The starting design was a 65-residue minibinder that rested its first and third helices against a DUF2240 family protein from Halobacteria. Predicted structures underlie every contact and binding outcome described here, and nothing was measured.

Target sequence: MSDAFDPDELAGVIDLFGALTPTELESALGELAFKRGESVDPDAVTAAVDDAVASYAVVRYRDGDRTLLAPGPAAFPTLPPNAEDLPHILDVPDREIDHNAGVTAVADRLGADAATAIDAGDTAAIRRLLDVTYDVEVWSDAAAVDDIRDRLDTALAGE

Starting binder: MSYSEYQLELMRQQMEKIGTEEEKEEFEELFIEKKEQGVPLSEIVKILKERVVEIKKEKHKEEKQ

The two are predicted to dock like this:
Amino acid sequence: MSDAFDPDELAGVIDLFGALTPTELESALGELAFKRGESVDPDAVTAAVDDAVASYAVVRYRDGDRTLLAPGPAAFPTLPPNAEDLPHILDVPDREIDHNAGVTAVADRLGADAATAIDAGDTAAIRRLLDVTYDVEVWSDAAAVDDIRDRLDTALAGE
Amino acid sequence: MSYSEYQLELMRQQMEKIGTEEEKEEFEELFIEKKEQGVPLSEIVKILKERVVEIKKEKHKEEKQ
Repeated sequence: MSDAFDPDELAGVIDLFGALTPTELESALGELAFKRGESVDPDAVTAAVDDAVASYAVVRYRDGDRTLLAPGPAAFPTLPPNAEDLPHILDVPDREIDHNAGVTAVADRLGADAATAIDAGDTAAIRRLLDVTYDVEVWSDAAAVDDIRDRLDTALAGE
Repeated sequence: MSYSEYQLELMRQQMEKIGTEEEKEEFEELFIEKKEQGVPLSEIVKILKERVVEIKKEKHKEEKQ
């Protein structure tokens, strides 16, 4: 996409395994780039992951001492070309997503992003975050977003 | 279970909780229609999610009034 990969493709690659560490995702993207005669820039992967997390397409959560990435509430996972071969190439186990940890991570980020957007009077961000509250509700039954949505709605009405 | 299969099942459960009989029928008819057209499951989930979000927004608006 604009840089290394679009967020839905990152989510698609991650979904092949359920969840990946950032290092495992970088390895996966490196394999796909190699098939195109290219190499992957680790800083570009880090930036793409950060952008995907910020847009709620990927969720980053702790699993013991490591960080895992999983598809987020705004994701529509899409497989890039040849990605279906990755489970045969990478020595990465299939993982079961810790949905509770994912929900907690998303709720914490959403609360922080909402506070920032409200404090800044950033109407565009407020509208985006309102849409995210509905994405989160569909994504998980643990709908702890009512208070965040109310704050966003109130802020939008005052603007 | 894949992410798309998981999301579809979760949306079905949510529609049972919040959907009218007409909305639940619409949801399943849309799923069947797209499946018969050969649309990949991930894209069907996207279409259905957009509809579920619309329904949730409508019900949230009604609650505030």

On helix 1, binder Tyr3 lay among target Asp15, Pro71, Pro77 and Trp139, while Gln7, Leu10, Met11 and Gln14 followed the target's Glu137 to Ser140 stretch. Helix 3 covered target Phe76, Tyr134 and Val138, with its lysines forming salt bridges to Asp131, Asp135 and Asp153. This design was the first baseline, meaning the best so far, on which each variant was built.

## Variant 1

Following Lys56Asn+Lys57Glu+Lys64Arg, predicted binding was greatly reduced. Binder Lys56 had lain across target Tyr134, Glu137 and Val138, while Lys57 and Lys64 had paired with target Asp131 and Asp153. The variant had no reliable pose. Putting glutamate beside an aspartate and shortening residue 56 could both have hurt.

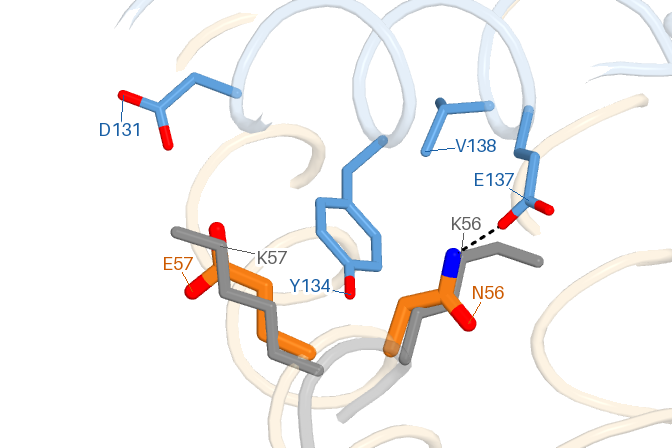
Lys56Asn and Lys57Glu near target Asp131, Tyr134, Glu137 and Val138, with old side chains gray, new ones orange and target residues blue. Each close-up shows one of several predicted models, with close polar atoms joined by dashes; some don't hold up in repeat predictions, and the text doesn't count them.

## Variant 2

Carrying Gln7His+Val53Ser, the binder formed a far weaker predicted interaction than the baseline. Gln7 had touched target Trp139 and hydrogen-bonded to its backbone, and Val53 had rested on target Tyr134. Again no placement was trustworthy. A small, polar serine probably covered that aromatic ring poorly, though the histidine may have shared the blame.

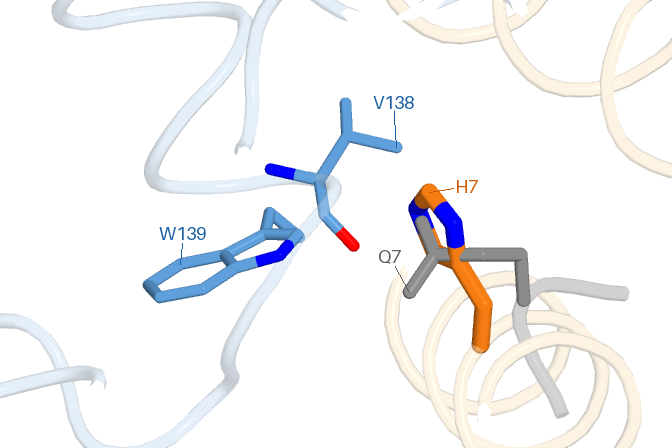
Gln7His beside target Val138 and Trp139.

## Variant 3

Introducing Val53Leu+Lys64Arg sharply decreased predicted affinity. Leu53 reached target Val138 as well as Tyr134, and Arg64 added target Asp150 to the Asp153 salt bridge. However, binder Gln14 and Val52 both lost hold of Val138, suggesting that leucine crowded its neighbors.

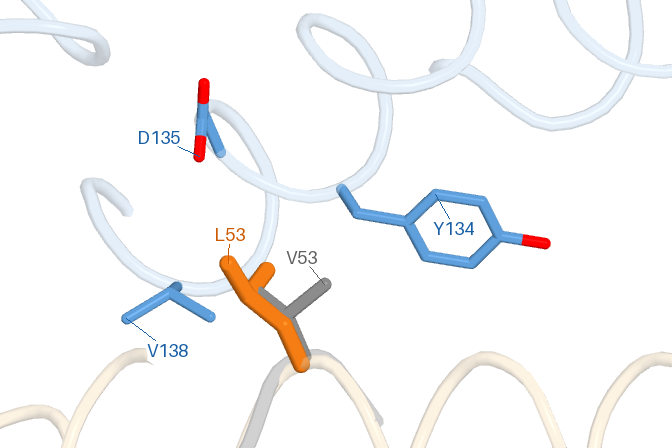
Val53Leu with target Tyr134, Asp135 and Val138.

## Variant 4

With Val53Met+Lys56Val in place, the modelled target was engaged far worse than by the baseline. Met53 spread from target Tyr134 onto Asp135 and Val138, while the short Val56 no longer reached Val138. Binder Gln14 lost Val138 too, so a longer residue 53 may again have disturbed this patch.

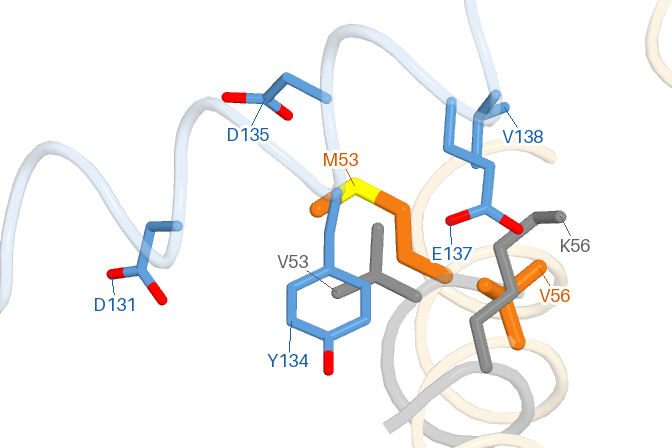
Val53Met and Lys56Val against target Asp131, Tyr134, Asp135, Glu137 and Val138.

## Variant 5

Ser2Arg+Lys46Arg was expected to raise affinity, and became the baseline. Ser2 had made no lasting contact, whereas Arg2 hydrogen-bonded through its backbone to target Asp15. Arg46 leaned on target Phe76 as lysine had. Extra positive charge plausibly suited this acidic target, but neither swap was tried alone.

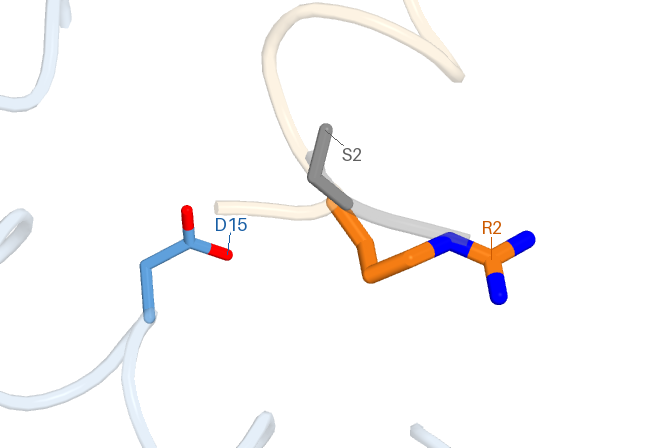
Ser2Arg next to target Asp15.

## Variant 6

Following Arg2Gln+Arg46Met, predicted binding was reduced. Gln2 only grazed target Arg95 and Glu96, and binder residues 2 and 3 both lost their backbone bonds to target Asp15. Met46 kept target Phe76, but binder Lys49 slipped off it. Both swaps removed a positive charge, and their effects could not be separated here.

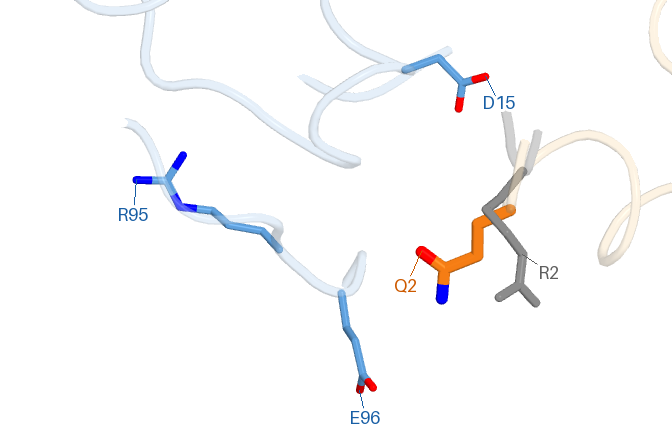
Arg2Gln with target Asp15, Arg95 and Glu96.

## Variant 7

Carrying Tyr3Phe+Tyr6Glu+Gln14Met, the binder made a much weaker predicted interaction. Phe3 kept the ring packing but, lacking a hydroxyl, lost the hydrogen bond to the backbone of target Gly72. Met14 gave up glutamine's bonds to target Asp141 and the Glu137 and Val138 backbone. Glu6 gained a bond to target His99, which apparently could not offset the combined changes.

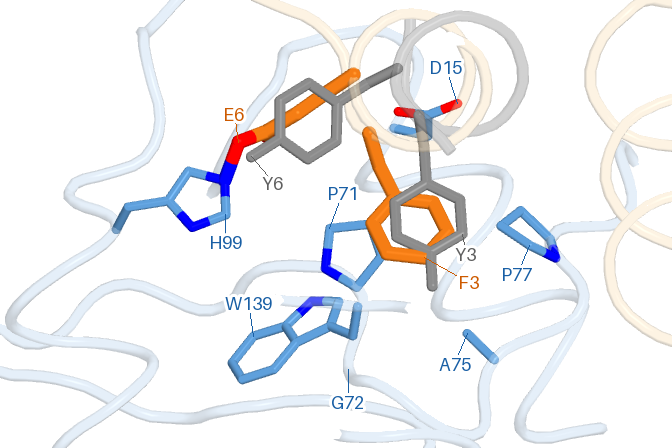
Tyr3Phe and Tyr6Glu among target Asp15, Pro71, Gly72, Ala75, Pro77, His99 and Trp139.

## Variant 8

Introducing Gln7Met increased predicted affinity, and the swap was carried forward. Methionine still lay against target Trp139 but could not make glutamine's bond to its backbone. Binder Tyr6 took over that bond and also settled against Trp139. A flexible, nonpolar side chain seemed the better partner for the indole ring.

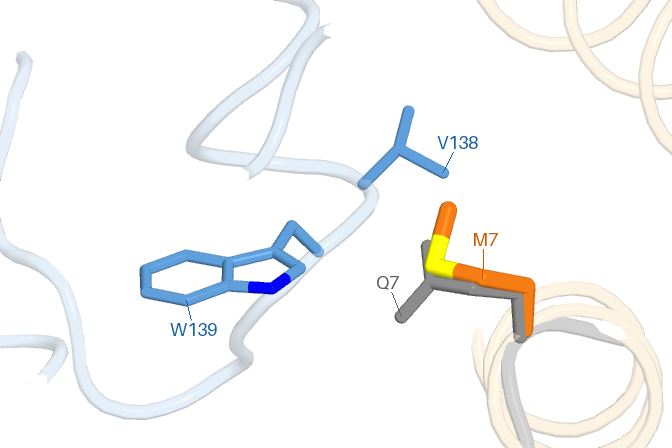
Gln7Met beside target Val138 and Trp139.

## Variant 9

With Leu10Ala in place, the target was predicted to be engaged about as well as by the baseline, which was retained. Leucine had covered target Trp139 and Ser140, whereas alanine hardly reached the surface. Binder Met11 also lost target Val138, and Gln14 lost its bonds to the target backbone. The contacts did not explain why this cost so little.

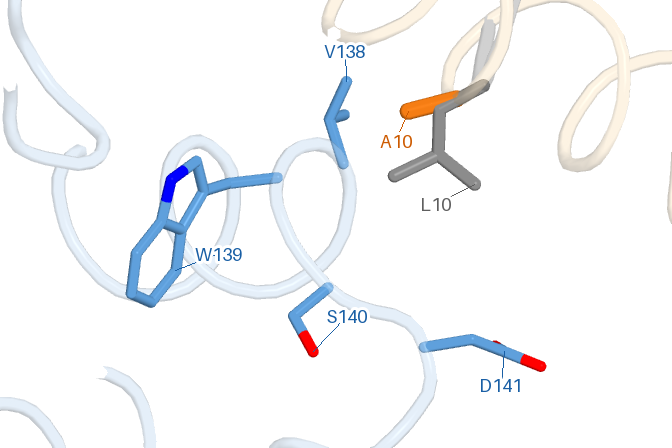
Leu10Ala facing target Val138, Trp139, Ser140 and Asp141.

## Variant 10

Tyr6Ser+Gln13Ile+Gln14Arg was expected to leave affinity roughly intact, and was not kept. Ser6 lost tyrosine's contacts with target His99 and Trp139, and residue 13 went from brushing target Asp141 to no steady contact. Arg14 preserved the bonds to the target's Glu137 and Val138 backbone. New contacts from binder Ser42 and Val45 to target Pro77 and Phe76 may have compensated for the losses.

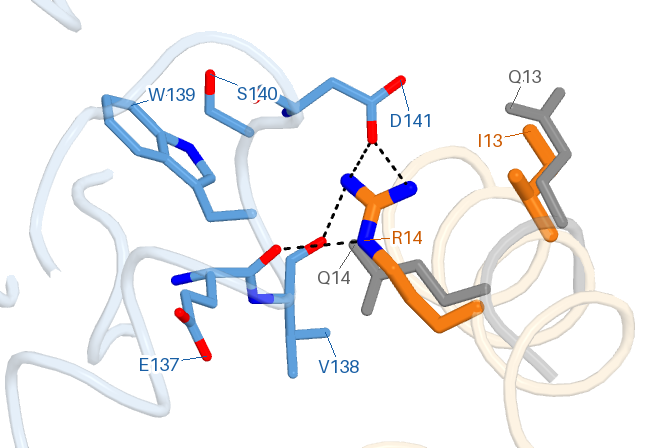
Gln13Ile and Gln14Arg along target Glu137, Val138, Trp139, Ser140 and Asp141.

## Variant 11

Following Ser42Val+Val53Ile+His60Phe, predicted binding was enhanced, giving a new baseline. Ser42 had only skimmed target Pro77, but valine packed against both it and Phe76. Phe60 extended histidine's contact with target Arg149 to Asp153. Ile53 stayed on target Tyr134 without spreading onto Val138 as leucine and methionine had, perhaps because it retained valine's beta-branched shape. Added nonpolar coverage probably helped, though no single swap could be credited.

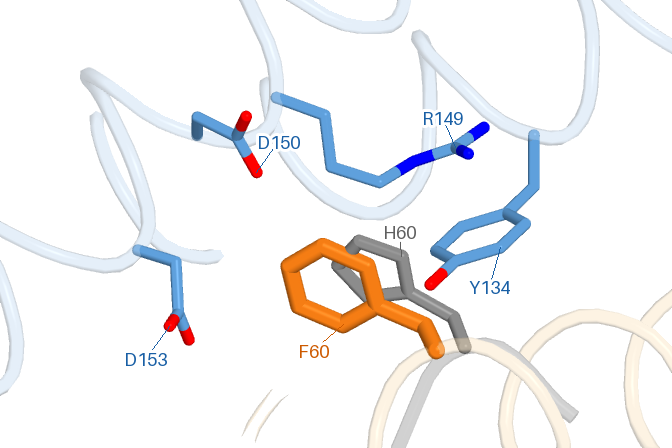
His60Phe near target Tyr134, Arg149, Asp150 and Asp153.

## Variant 12

Carrying Lys56Trp, the binder had a weaker predicted interaction than the baseline. Lysine had spanned target Tyr134, Glu137 and Val138, by now also forming a salt bridge with Glu137. Tryptophan lost that bridge and Val138, and binder Phe60 shifted from target Asp153 toward Tyr134 and Glu137. The rigid ring seemed too bulky for this site.

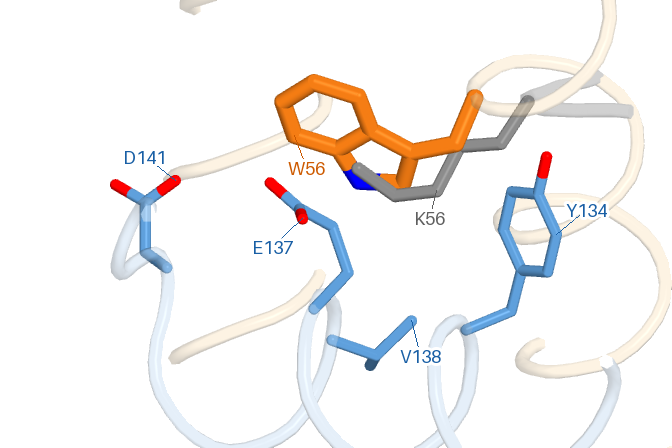
Lys56Trp against target Tyr134, Glu137, Val138 and Asp141.

## Variant 13

Introducing Met1Lys+Lys49Arg decreased predicted affinity. Lys1 abandoned methionine's nonpolar contact with target Leu79. Arg49 kept the salt bridge to target Asp135 and added a bond to the Ala75 backbone, but packed less against Asp135, while binder Tyr3 lost Ala75. The broader arginine tip may have fitted poorly, though either swap could have been responsible.

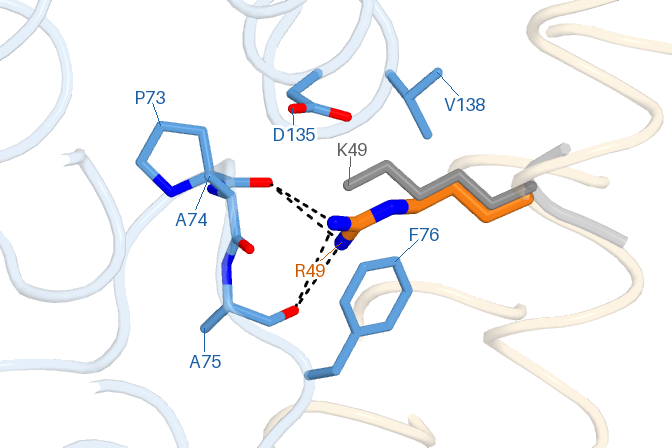
Lys49Arg among target Pro73, Ala74, Ala75, Phe76, Asp135 and Val138.

## Variant 14

With Tyr3Asp+Met7Arg+Lys64Ala in place, the modelled target was engaged worse than by the baseline. Asp3 lost the tyrosine's contacts with target Gly72, Ala75 and Trp139, and brought negative charge near Asp15. Arg7 bonded to the target's Ala75 backbone but left Val138, and Ala64 dropped the salt bridge to target Asp153. Any of these losses could have contributed.

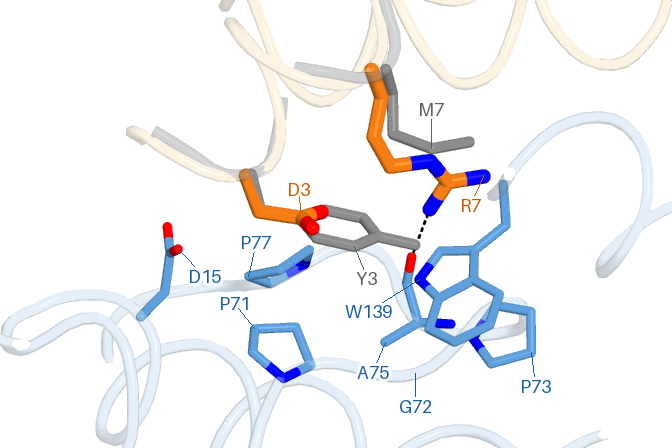
Tyr3Asp and Met7Arg with target Asp15, Pro71, Gly72, Pro73, Ala75, Pro77 and Trp139.

## Variant 15

Lys56Met was expected to leave affinity about the same, so lysine stayed. Methionine covered target Tyr134, Glu137 and Val138 as lysine had, without the salt bridge. Alongside the asparagine, valine and tryptophan variants, this suggested that a long, slender chain mattered more here than charge.

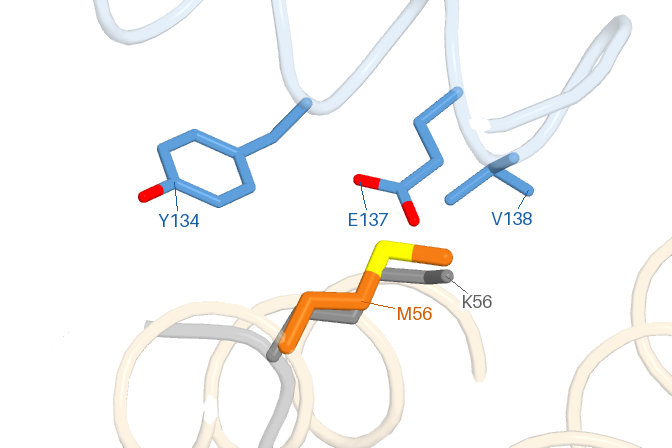
Lys56Met across target Tyr134, Glu137 and Val138.

## Variant 16

Following Met1Leu+Arg2Gln, predicted binding was essentially unaltered, and the baseline stood. Met1 had touched target Leu79, and in this baseline Arg2 had reached target Gly18, Asp94 and Arg95. Both replacements merely brushed target Asp15. These terminal contacts therefore looked dispensable, hinting that position 46 may have mattered more in variants 5 and 6.

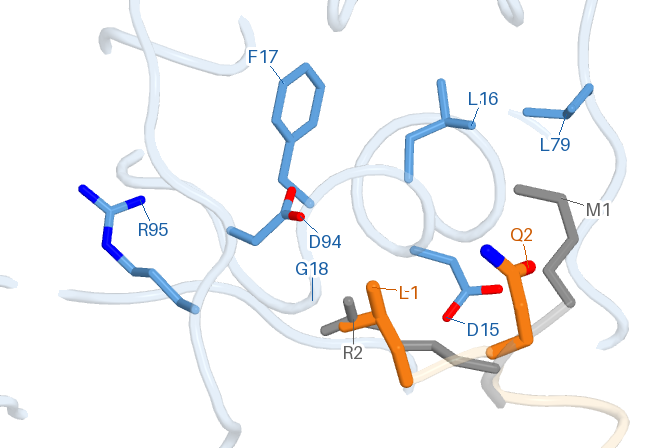
Met1Leu and Arg2Gln near target Asp15, Leu16, Phe17, Gly18, Leu79, Asp94 and Arg95.

## The resulting design

The best design overall was variant 11, carrying Ser2Arg+Gln7Met+Ser42Val+Lys46Arg+Val53Ile+His60Phe. Its interface was confidently modelled, and its predicted binding was far better than that of the start.

Final binder: MRYSEYMLELMRQQMEKIGTEEEKEEFEELFIEKKEQGVPLVEIVRILKERVIEIKKEKFKEEKQ

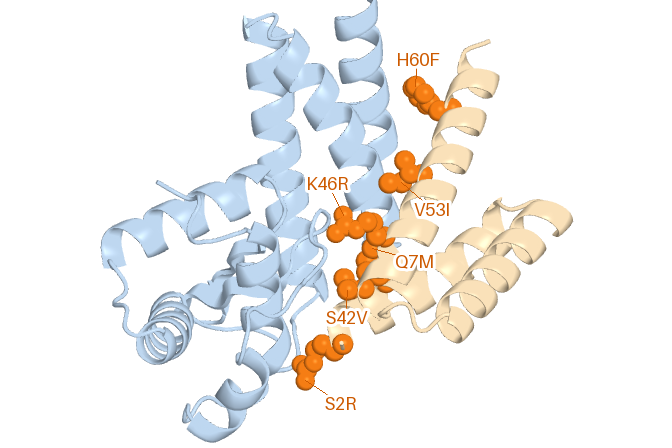
The whole final complex, with the target pale blue, the binder pale orange and side chains that differ from the start as orange spheres.

## What the target wants

The predictions favored nonpolar cover for the target's Tyr134, Val138 and Trp139 patch and its Phe76 and Pro77 loop. The clearest evidence, from single swaps, supported methionine at binder position 7 and a long, flexible lysine or methionine at 56. Combined swaps pointed less firmly to tyrosine at 3, a hydrogen-bond donor at 14, valine at 42, arginine at 46, valine or isoleucine at 53 and phenylalanine at 60. Lysines at 49, 57 and 64 complemented the target's aspartates, while positions 1, 2, 6, 10 and 13 tolerated some change.

The models disfavored tryptophan at 56. They also went against variants with short side chains there, serine, leucine or methionine at 53, or acidic residues near target Asp15 and Asp131. Extra contacts at one position were no guarantee of better predicted binding, especially when neighboring residues lost their hold on target Val138.